Student: The target is a DC-UbP/UBTD2 N-terminal domain-containing protein from green plants, and the binder is an antibody Fv.

Target sequence: MGCAGSTPAKGDGNVKKIRKPKPWKHPQPITKSQLVQMREEFWDTAPHYGGRKEIWDALRAASEADLTLAQAIVDSAGVIVQNADLTICYDERGAKYELPKYVLSEPTNIIRDS

Starting Fv: VH: QVQLVQSGAEVKKPGSSVKVSCKASGGNFIIQAASWVRQAPGQGLEWMGWIYPVLGKTNYAQKFQGRVIITADESSNTAYMELNSLKSEDTAVYYCAKRPPRRRRRKDGPSGIVLSIWGQGTMVTVSS VL: DIVLTQTPLSLPVSLGDQASISCRSSQSLLDSFGNTELHWYLQKPGQSPKLLIYKVSNRFSGVPDRFSGSGSGTDFTLKISRVEAEDLGVYFCSQTVDTATTTFGAGTKLELK

Predicted starting complex, target first:
Amino acid sequence: MGCAGSTPAKGDGNVKKIRKPKPWKHPQPITKSQLVQMREEFWDTAPHYGGRKEIWDALRAASEADLTLAQAIVDSAGVIVQNADLTICYDERGAKYELPKYVLSEPTNIIRDS
Amino acid sequence: QVQLVQSGAEVKKPGSSVKVSCKASGGNFIIQAASWVRQAPGQGLEWMGWIYPVLGKTNYAQKFQGRVIITADESSNTAYMELNSLKSEDTAVYYCAKRPPRRRRRKDGPSGIVLSIWGQGTMVTVSS
Amino acid sequence: DIVLTQTPLSLPVSLGDQASISCRSSQSLLDSFGNTELHWYLQKPGQSPKLLIYKVSNRFSGVPDRFSGSGSGTDFTLKISRVEAEDLGVYFCSQTVDTATTTFGAGTKLELK
């Protein structure tokens, strides 16, 4: 059963192009090293709470790639993009993949390490 | 190092509710996935449920379904466990626990659901 | 539900003895990631549980090498090659195969004769 939440047109509308998240602030300022640790903890944890390993791997690769490569990865993996910034995606079976903004971009209030 | 610090001991009457807090501190962790485990005096460990706030998911052991509510406040890095309709058999130490911190040198380290960090425990006594 | 059965429930020892604790599962603990999700915890009197062994045989950080885990299928063993005073307490096996639930064995109390 395909993803019921996907609304991209079947020959009706535009293929959804991904983009970077808009600038955002984390609820509390964090350093780059803290951001890296938060990202690693997310990717080590989230696949255990639902979804398919293959899709999680593709999303991680896309999150680390430049936009052109990320688009190619998402397309080839069969990821159904609901939010262009990749914060909400589905697979063809309808499983939902939510990505927090901190795995997709740096917050504007990141603390610069000295 | 990440520490889980729980709220203090409570004495409750049967029929009432208790809400135990668990704040993550040390380092720059937030509570992303947390479990609650209890231990009645002289007894073993009993898993109650988990919360994964990043994905908005909870799961409760069948025994506690309908009586337990696990929540999290990401801004304060705190998880909560509320147990309703308390009975004397709910007298126990209540622990929060979370998965191990990421280790740089371990490629195949503990799974994201193995509980390596435990709070100090909160004694809840339910007496008539 | 996955049931974990520990034997013995009480294990009296002298310091320096070898100790062996069994945990048997009602079904396979192999998950979809290829891991056997059987873990061991020690709870000393008045303390929170501490992780000793994860995924059958891997010692957690800071755990002495006198602790070893083994097993396959549904049968698992924790061994202590030479028991020291700080090893006394209750040992629990635990499984996390199904991320929807977690199960603990009933515990094995390691105590002095």

Where do they meet?

Tutor: On a mostly helical patch, where target E40, E41 and D44 offer negative charge beside the rings of F42, H48 and Y49. Every structure and binding outcome here comes from computation, not experiment. HC and LC mark the binder's heavy and light chains, each numbered sequentially.

Student: The best design so far is the parent for each trial. What happens with HC N28->D + HC A33->L + HC L55->I?

Tutor: Predicted affinity decreases. In the parent, HC L55 in CDR-H2 rests against target E98, while the two CDR-H1 residues only graze the surface. The variant has no reliable pose, so contacts cannot identify the cause.

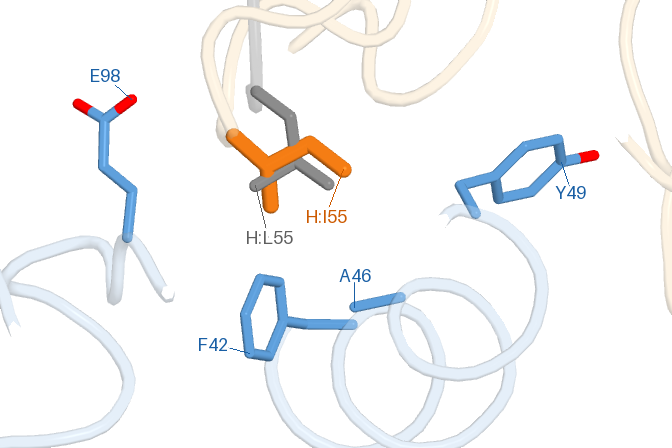
HC L55->I, with the old side chain gray, the new one orange, and target F42, A46, Y49 and E98 blue. The close-ups each come from a single predicted structure, whose polar contacts are dashed; only those that persist from model to model count as bonds in the text.

Student: And HC G112->D alone, in CDR-H3?

Tutor: It is predicted to destabilize the complex. The glycine brushes target D44, T45, H48 and Y49. An aspartate might crowd this spot or repel target D44, though its placement is uncertain.

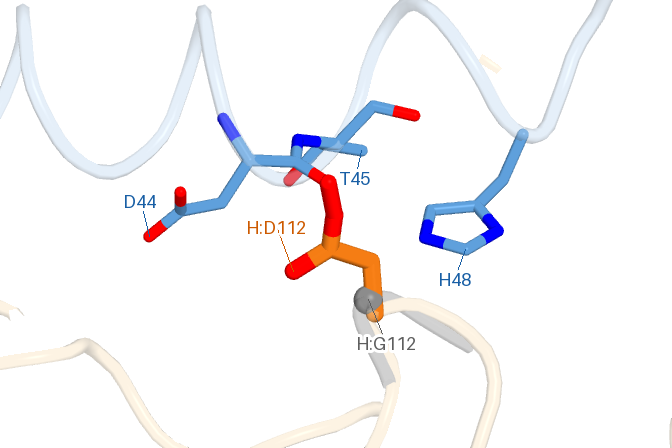
HC G112->D beside target D44, T45 and H48.

Student: What about HC L55->I + HC I113->K?

Tutor: Predicted affinity increases, making this the parent. HC I55 keeps target E98 and adds F42, a natural partner for a hydrophobic side chain. In CDR-H3, the long HC K113 lies against target H48 as well as Y49. Either change could be responsible.

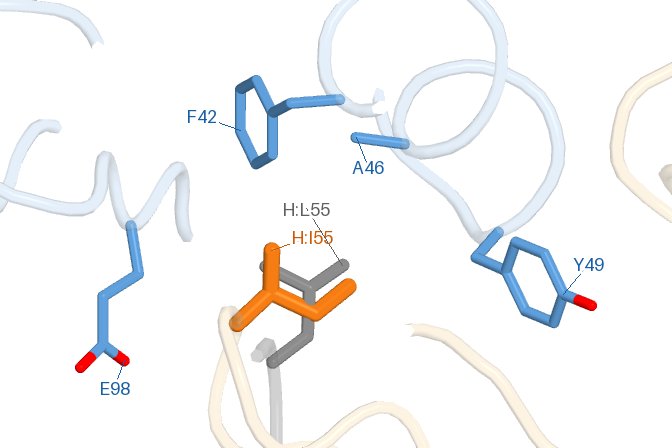
HC L55->I among target F42, A46, Y49 and E98.

Student: How does HC Q32->M + HC K113->Q fare?

Tutor: Predicted affinity decreases sharply. Methionine in CDR-H1 still touches target E41 but cannot replace glutamine's hydrogen bond to target Y102. HC Q113 retains target Y49 and lets go of H48. Both losses may contribute.

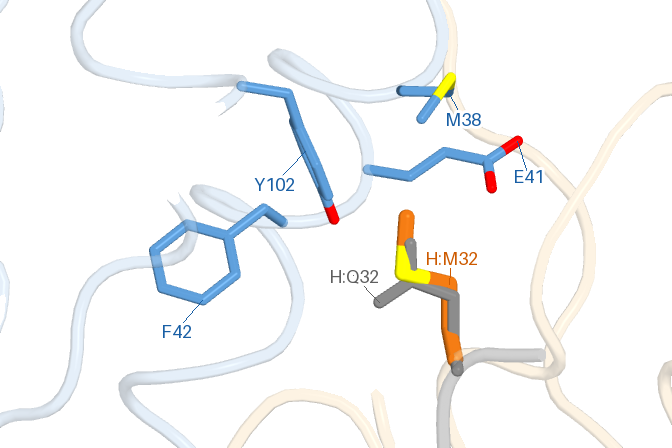
HC Q32->M with target M38, E41, F42 and Y102.

Student: What comes of HC R99->H + LC F33->N?

Tutor: The pair is predicted to destabilize the complex greatly. HC R99 in CDR-H3 forms salt bridges with target E41 and D44 and a hydrogen bond to T45. LC F33 in CDR-L1 covers target P47, H48 and K53. The variant cannot be placed confidently, but the replacements plausibly sacrifice charge, reach and hydrophobic surface.

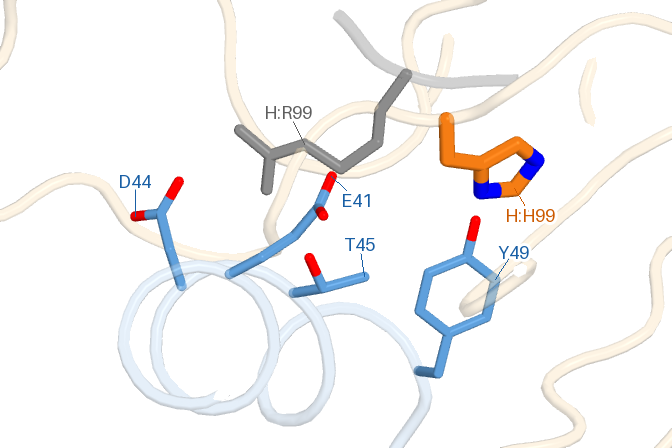
HC R99->H, overlaid on the parent's pose, near target E41, D44, T45 and Y49.

Student: Does HC N28->F make a difference?

Tutor: Predicted affinity is essentially unchanged, and the parent stays. The asparagine has no lasting contact, whereas phenylalanine reaches target Q28, I30 and Q34. Extra packing outside the main patch apparently adds little.

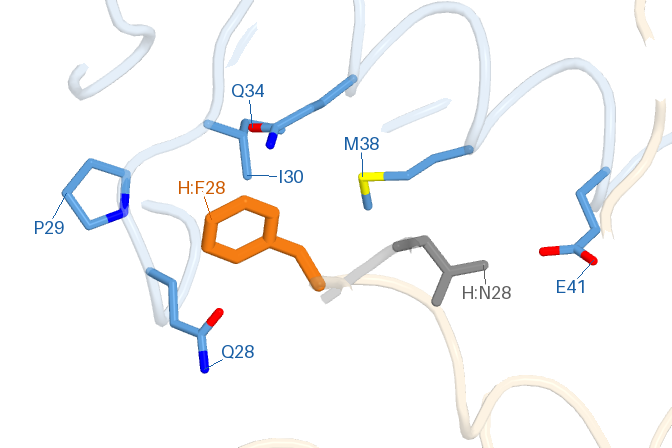
HC N28->F near target Q28, I30 and Q34.

Student: And the trial with HC I31->V + HC A33->P + HC G112->P?

Tutor: These changes are predicted to stabilize the complex, and all are kept. HC P33 adds target T45 to alanine's contact with Y49. HC P112 settles against target D44, T45 and H48, which glycine only skimmed, and HC V31 just reaches target Y102. Compact proline rings may fill gaps and stiffen the loops, though no change is isolated. The gain comes despite losing the HC Q32 hydrogen bond to target Y102 and the HC R99 salt bridge to target E41.

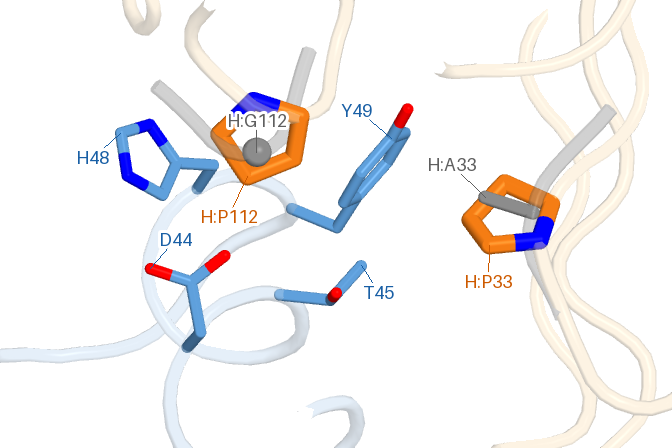
HC G112->P and HC A33->P with target D44, T45, H48 and Y49.

Student: What does HC Y52->N + HC S111->Q + LC D31->G do?

Tutor: Predicted affinity decreases steeply, with no trustworthy pose. HC Y52 in CDR-H2 spans target T45, A46 and Y49, while the other two residues lightly touch target H48. Losing the aromatic ring is a likely explanation, but remains an inference.

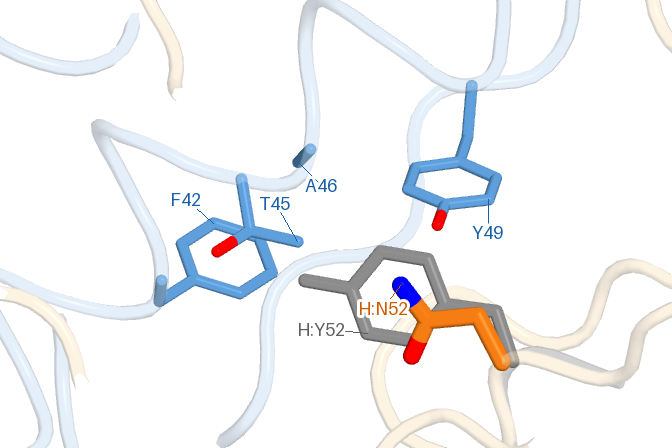
HC Y52->N, superimposed on the parent's pose, with target F42, T45, A46 and Y49.

Student: How about HC W50->Y + HC G56->F, both in CDR-H2?

Tutor: Predicted stability holds about level, so neither is adopted. Tyrosine leans on target Y49 as tryptophan does, suggesting that either ring can serve. HC F56 presses on target E98, which glycine hardly reaches, without a net benefit.

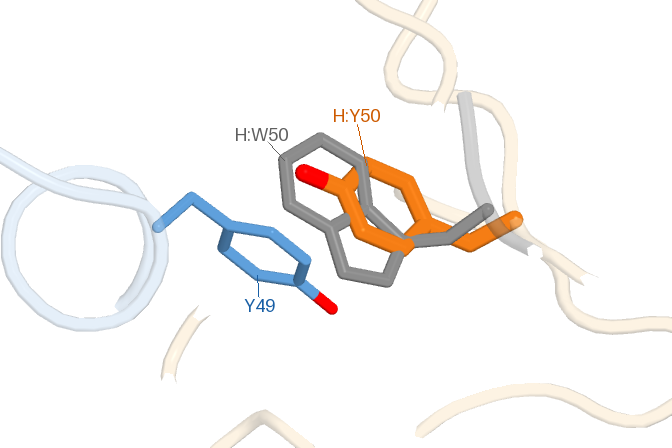
HC W50->Y beside target Y49.

Student: What follows from HC P33->L + HC R104->K + LC F33->L?

Tutor: A large decrease in predicted affinity. The changes remove proline's fit against target T45 and Y49 and the aromatic cover over target P47, H48 and K53. HC R104 in CDR-H3 only grazes target E40. Leucine may fit either spot poorly, but the new geometry is too uncertain to tell.

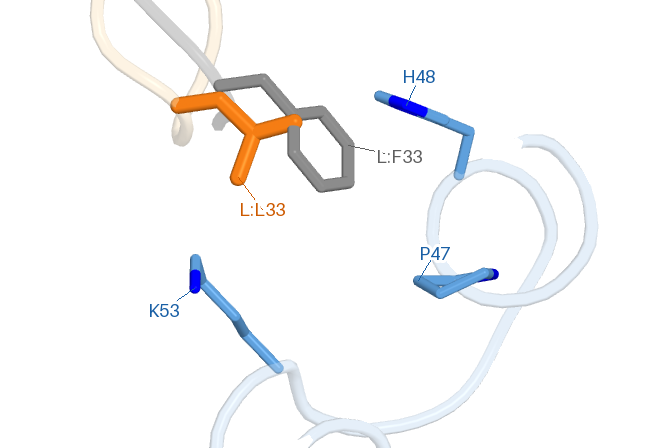
LC F33->L with target P47, H48 and K53.

Student: And LC D98->E + LC T99->N, in CDR-L3?

Tutor: Predicted affinity increases, and both join the parent. LC E98 gives up a faint contact with target H48, while LC N99 newly brushes target H48, Y49 and G50. The benefit may be indirect: HC K57 gains a hydrogen bond to the backbone of target K96, the HC P112 backbone gains one to target Y49, and HC K113 regains target H48. HC P112 does lose its packing against target D44.

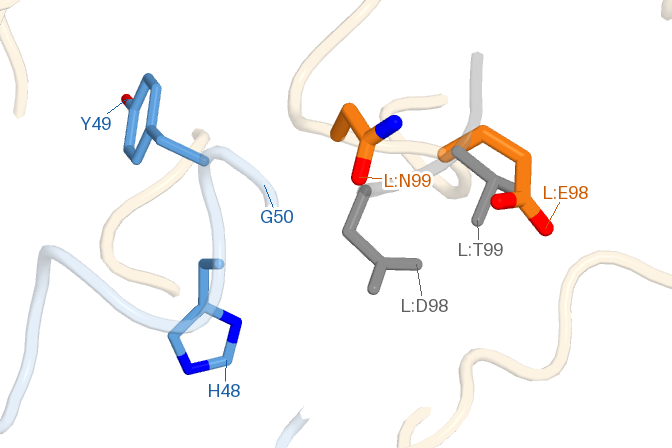
LC T99->N and LC D98->E near target H48, Y49 and G50.

Student: What is the result of HC K57->Q + LC A100->Y?

Tutor: It is predicted to destabilize the complex substantially. Glutamine in CDR-H2 loses the hydrogen bond to target K96. Tyrosine in CDR-L3 preserves alanine's backbone hydrogen bond to target H48 and adds packing there. However, the pose shifts, and although some contacts form, HC I55 leaves target F42 and HC P112 leaves target T45 and H48. The bulkier ring may be displacing the antibody.

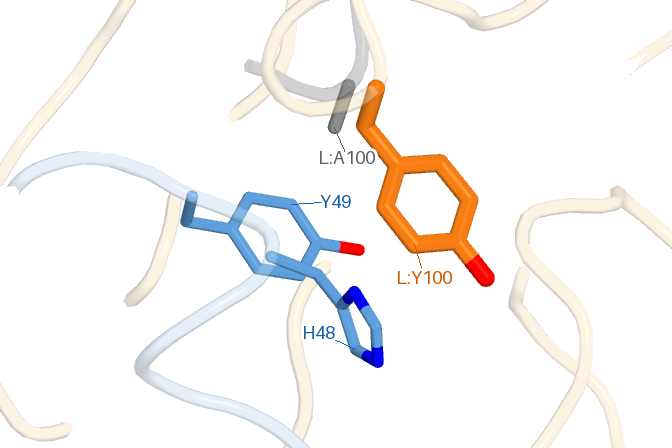
LC A100->Y beside target H48 and Y49.

Student: What about HC I30->G, in CDR-H1?

Tutor: That change is predicted to stabilize the complex and is carried forward. Neither residue touches the target consistently, so contacts do not explain it. Glycine might let the loop adopt a more comfortable shape.

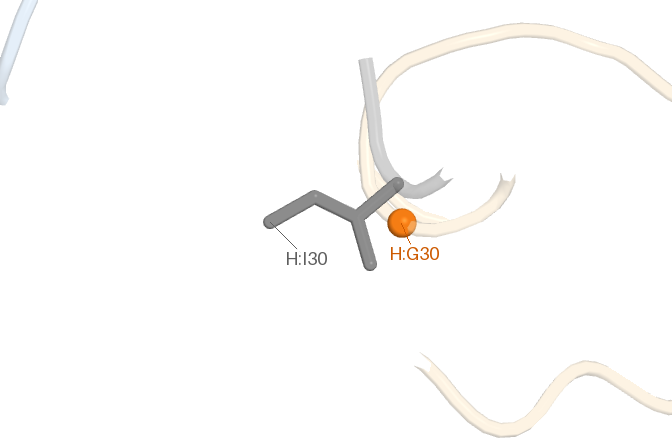
HC I30->G, with no target residue close enough to draw.

Student: How does HC P33->I + HC R102->I + LC S32->N compare?

Tutor: Predicted affinity decreases markedly. HC R102 in CDR-H3 lies along target E40, E41 and D44, forming a salt bridge with E40. Uncharged isoleucine keeps only target E41. HC I33 loses target T45, and neighboring HC Q32 loses target E41. LC position 32 skims target K53 either way, so the HC changes seem likelier causes.

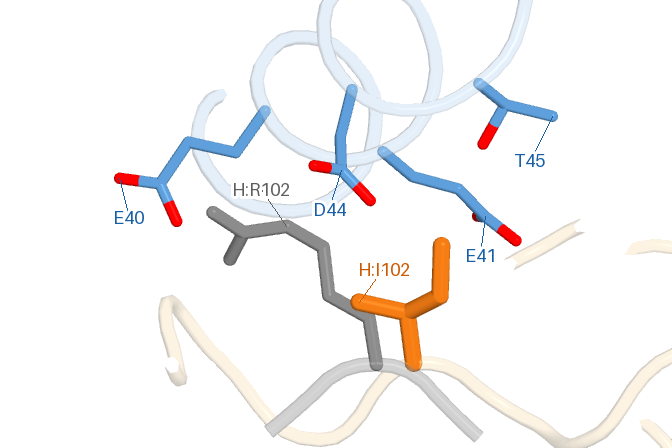
HC R102->I with target E40, E41, D44 and T45.

Student: And HC P33->T + HC R99->D + HC K113->D?

Tutor: Together they are predicted to destabilize the complex severely. HC D99 loses arginine's salt bridge to target D44 and hydrogen bond to T45. HC T33 also loses target T45, and HC D113 touches target Y49 instead of H48. Turning two positive charges negative near an acidic helix probably adds repulsion.

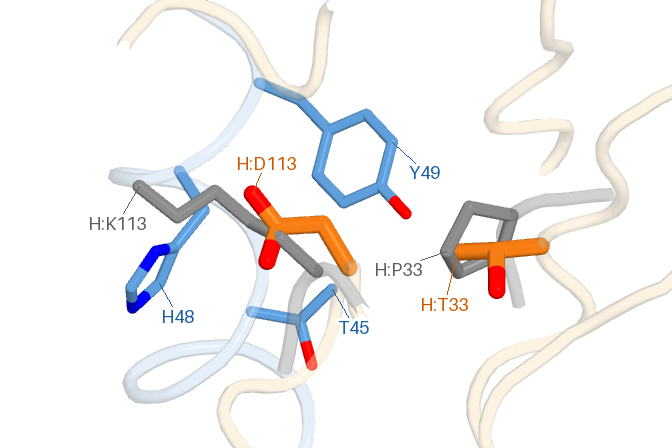
HC P33->T and HC K113->D near target T45, H48 and Y49.

Student: Which design comes out best overall?

Tutor: The one carrying HC I30->G + HC I31->V + HC A33->P + HC L55->I + HC G112->P + HC I113->K + LC D98->E + LC T99->N. Its predicted affinity is far above the starting design's, and its interface is modelled with confidence.

Final Fv: VH: QVQLVQSGAEVKKPGSSVKVSCKASGGNFGVQPASWVRQAPGQGLEWMGWIYPVIGKTNYAQKFQGRVIITADESSNTAYMELNSLKSEDTAVYYCAKRPPRRRRRKDGPSPKVLSIWGQGTMVTVSS VL: DIVLTQTPLSLPVSLGDQASISCRSSQSLLDSFGNTELHWYLQKPGQSPKLLIYKVSNRFSGVPDRFSGSGSGTDFTLKISRVEAEDLGVYFCSQTVENATTTFGAGTKLELK

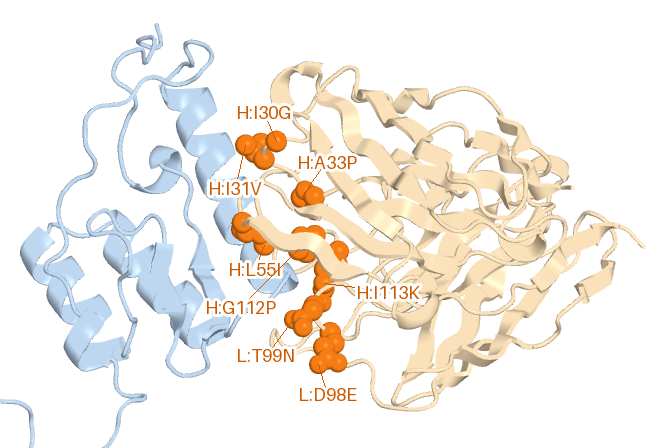
The final complex, with the target pale blue, the binder pale orange, and side chains that differ from the start as orange spheres.

Student: So what does this target want from a binder?

Tutor: The predictions favor long, positive side chains at HC 99 and 102, facing target E40, E41 and D44, with hydrogen bonding from HC Q32 and HC K57. They favor aromatics at HC 50, HC 52 and LC 33 around target T45 to Y49, hydrophobic HC V54 and HC I55 against target F42, and HC K113 beside target H48. Compact residues suit the close approaches, with proline at HC 33 and 112 and alanine at LC 100. Away from the interface, glycine is preferred at HC 30.

They argue against aspartate at HC 112. Acids at HC 99 and 113, branched side chains at HC 33 and bulk at LC 100 also look unfavorable, though that evidence comes from combined changes.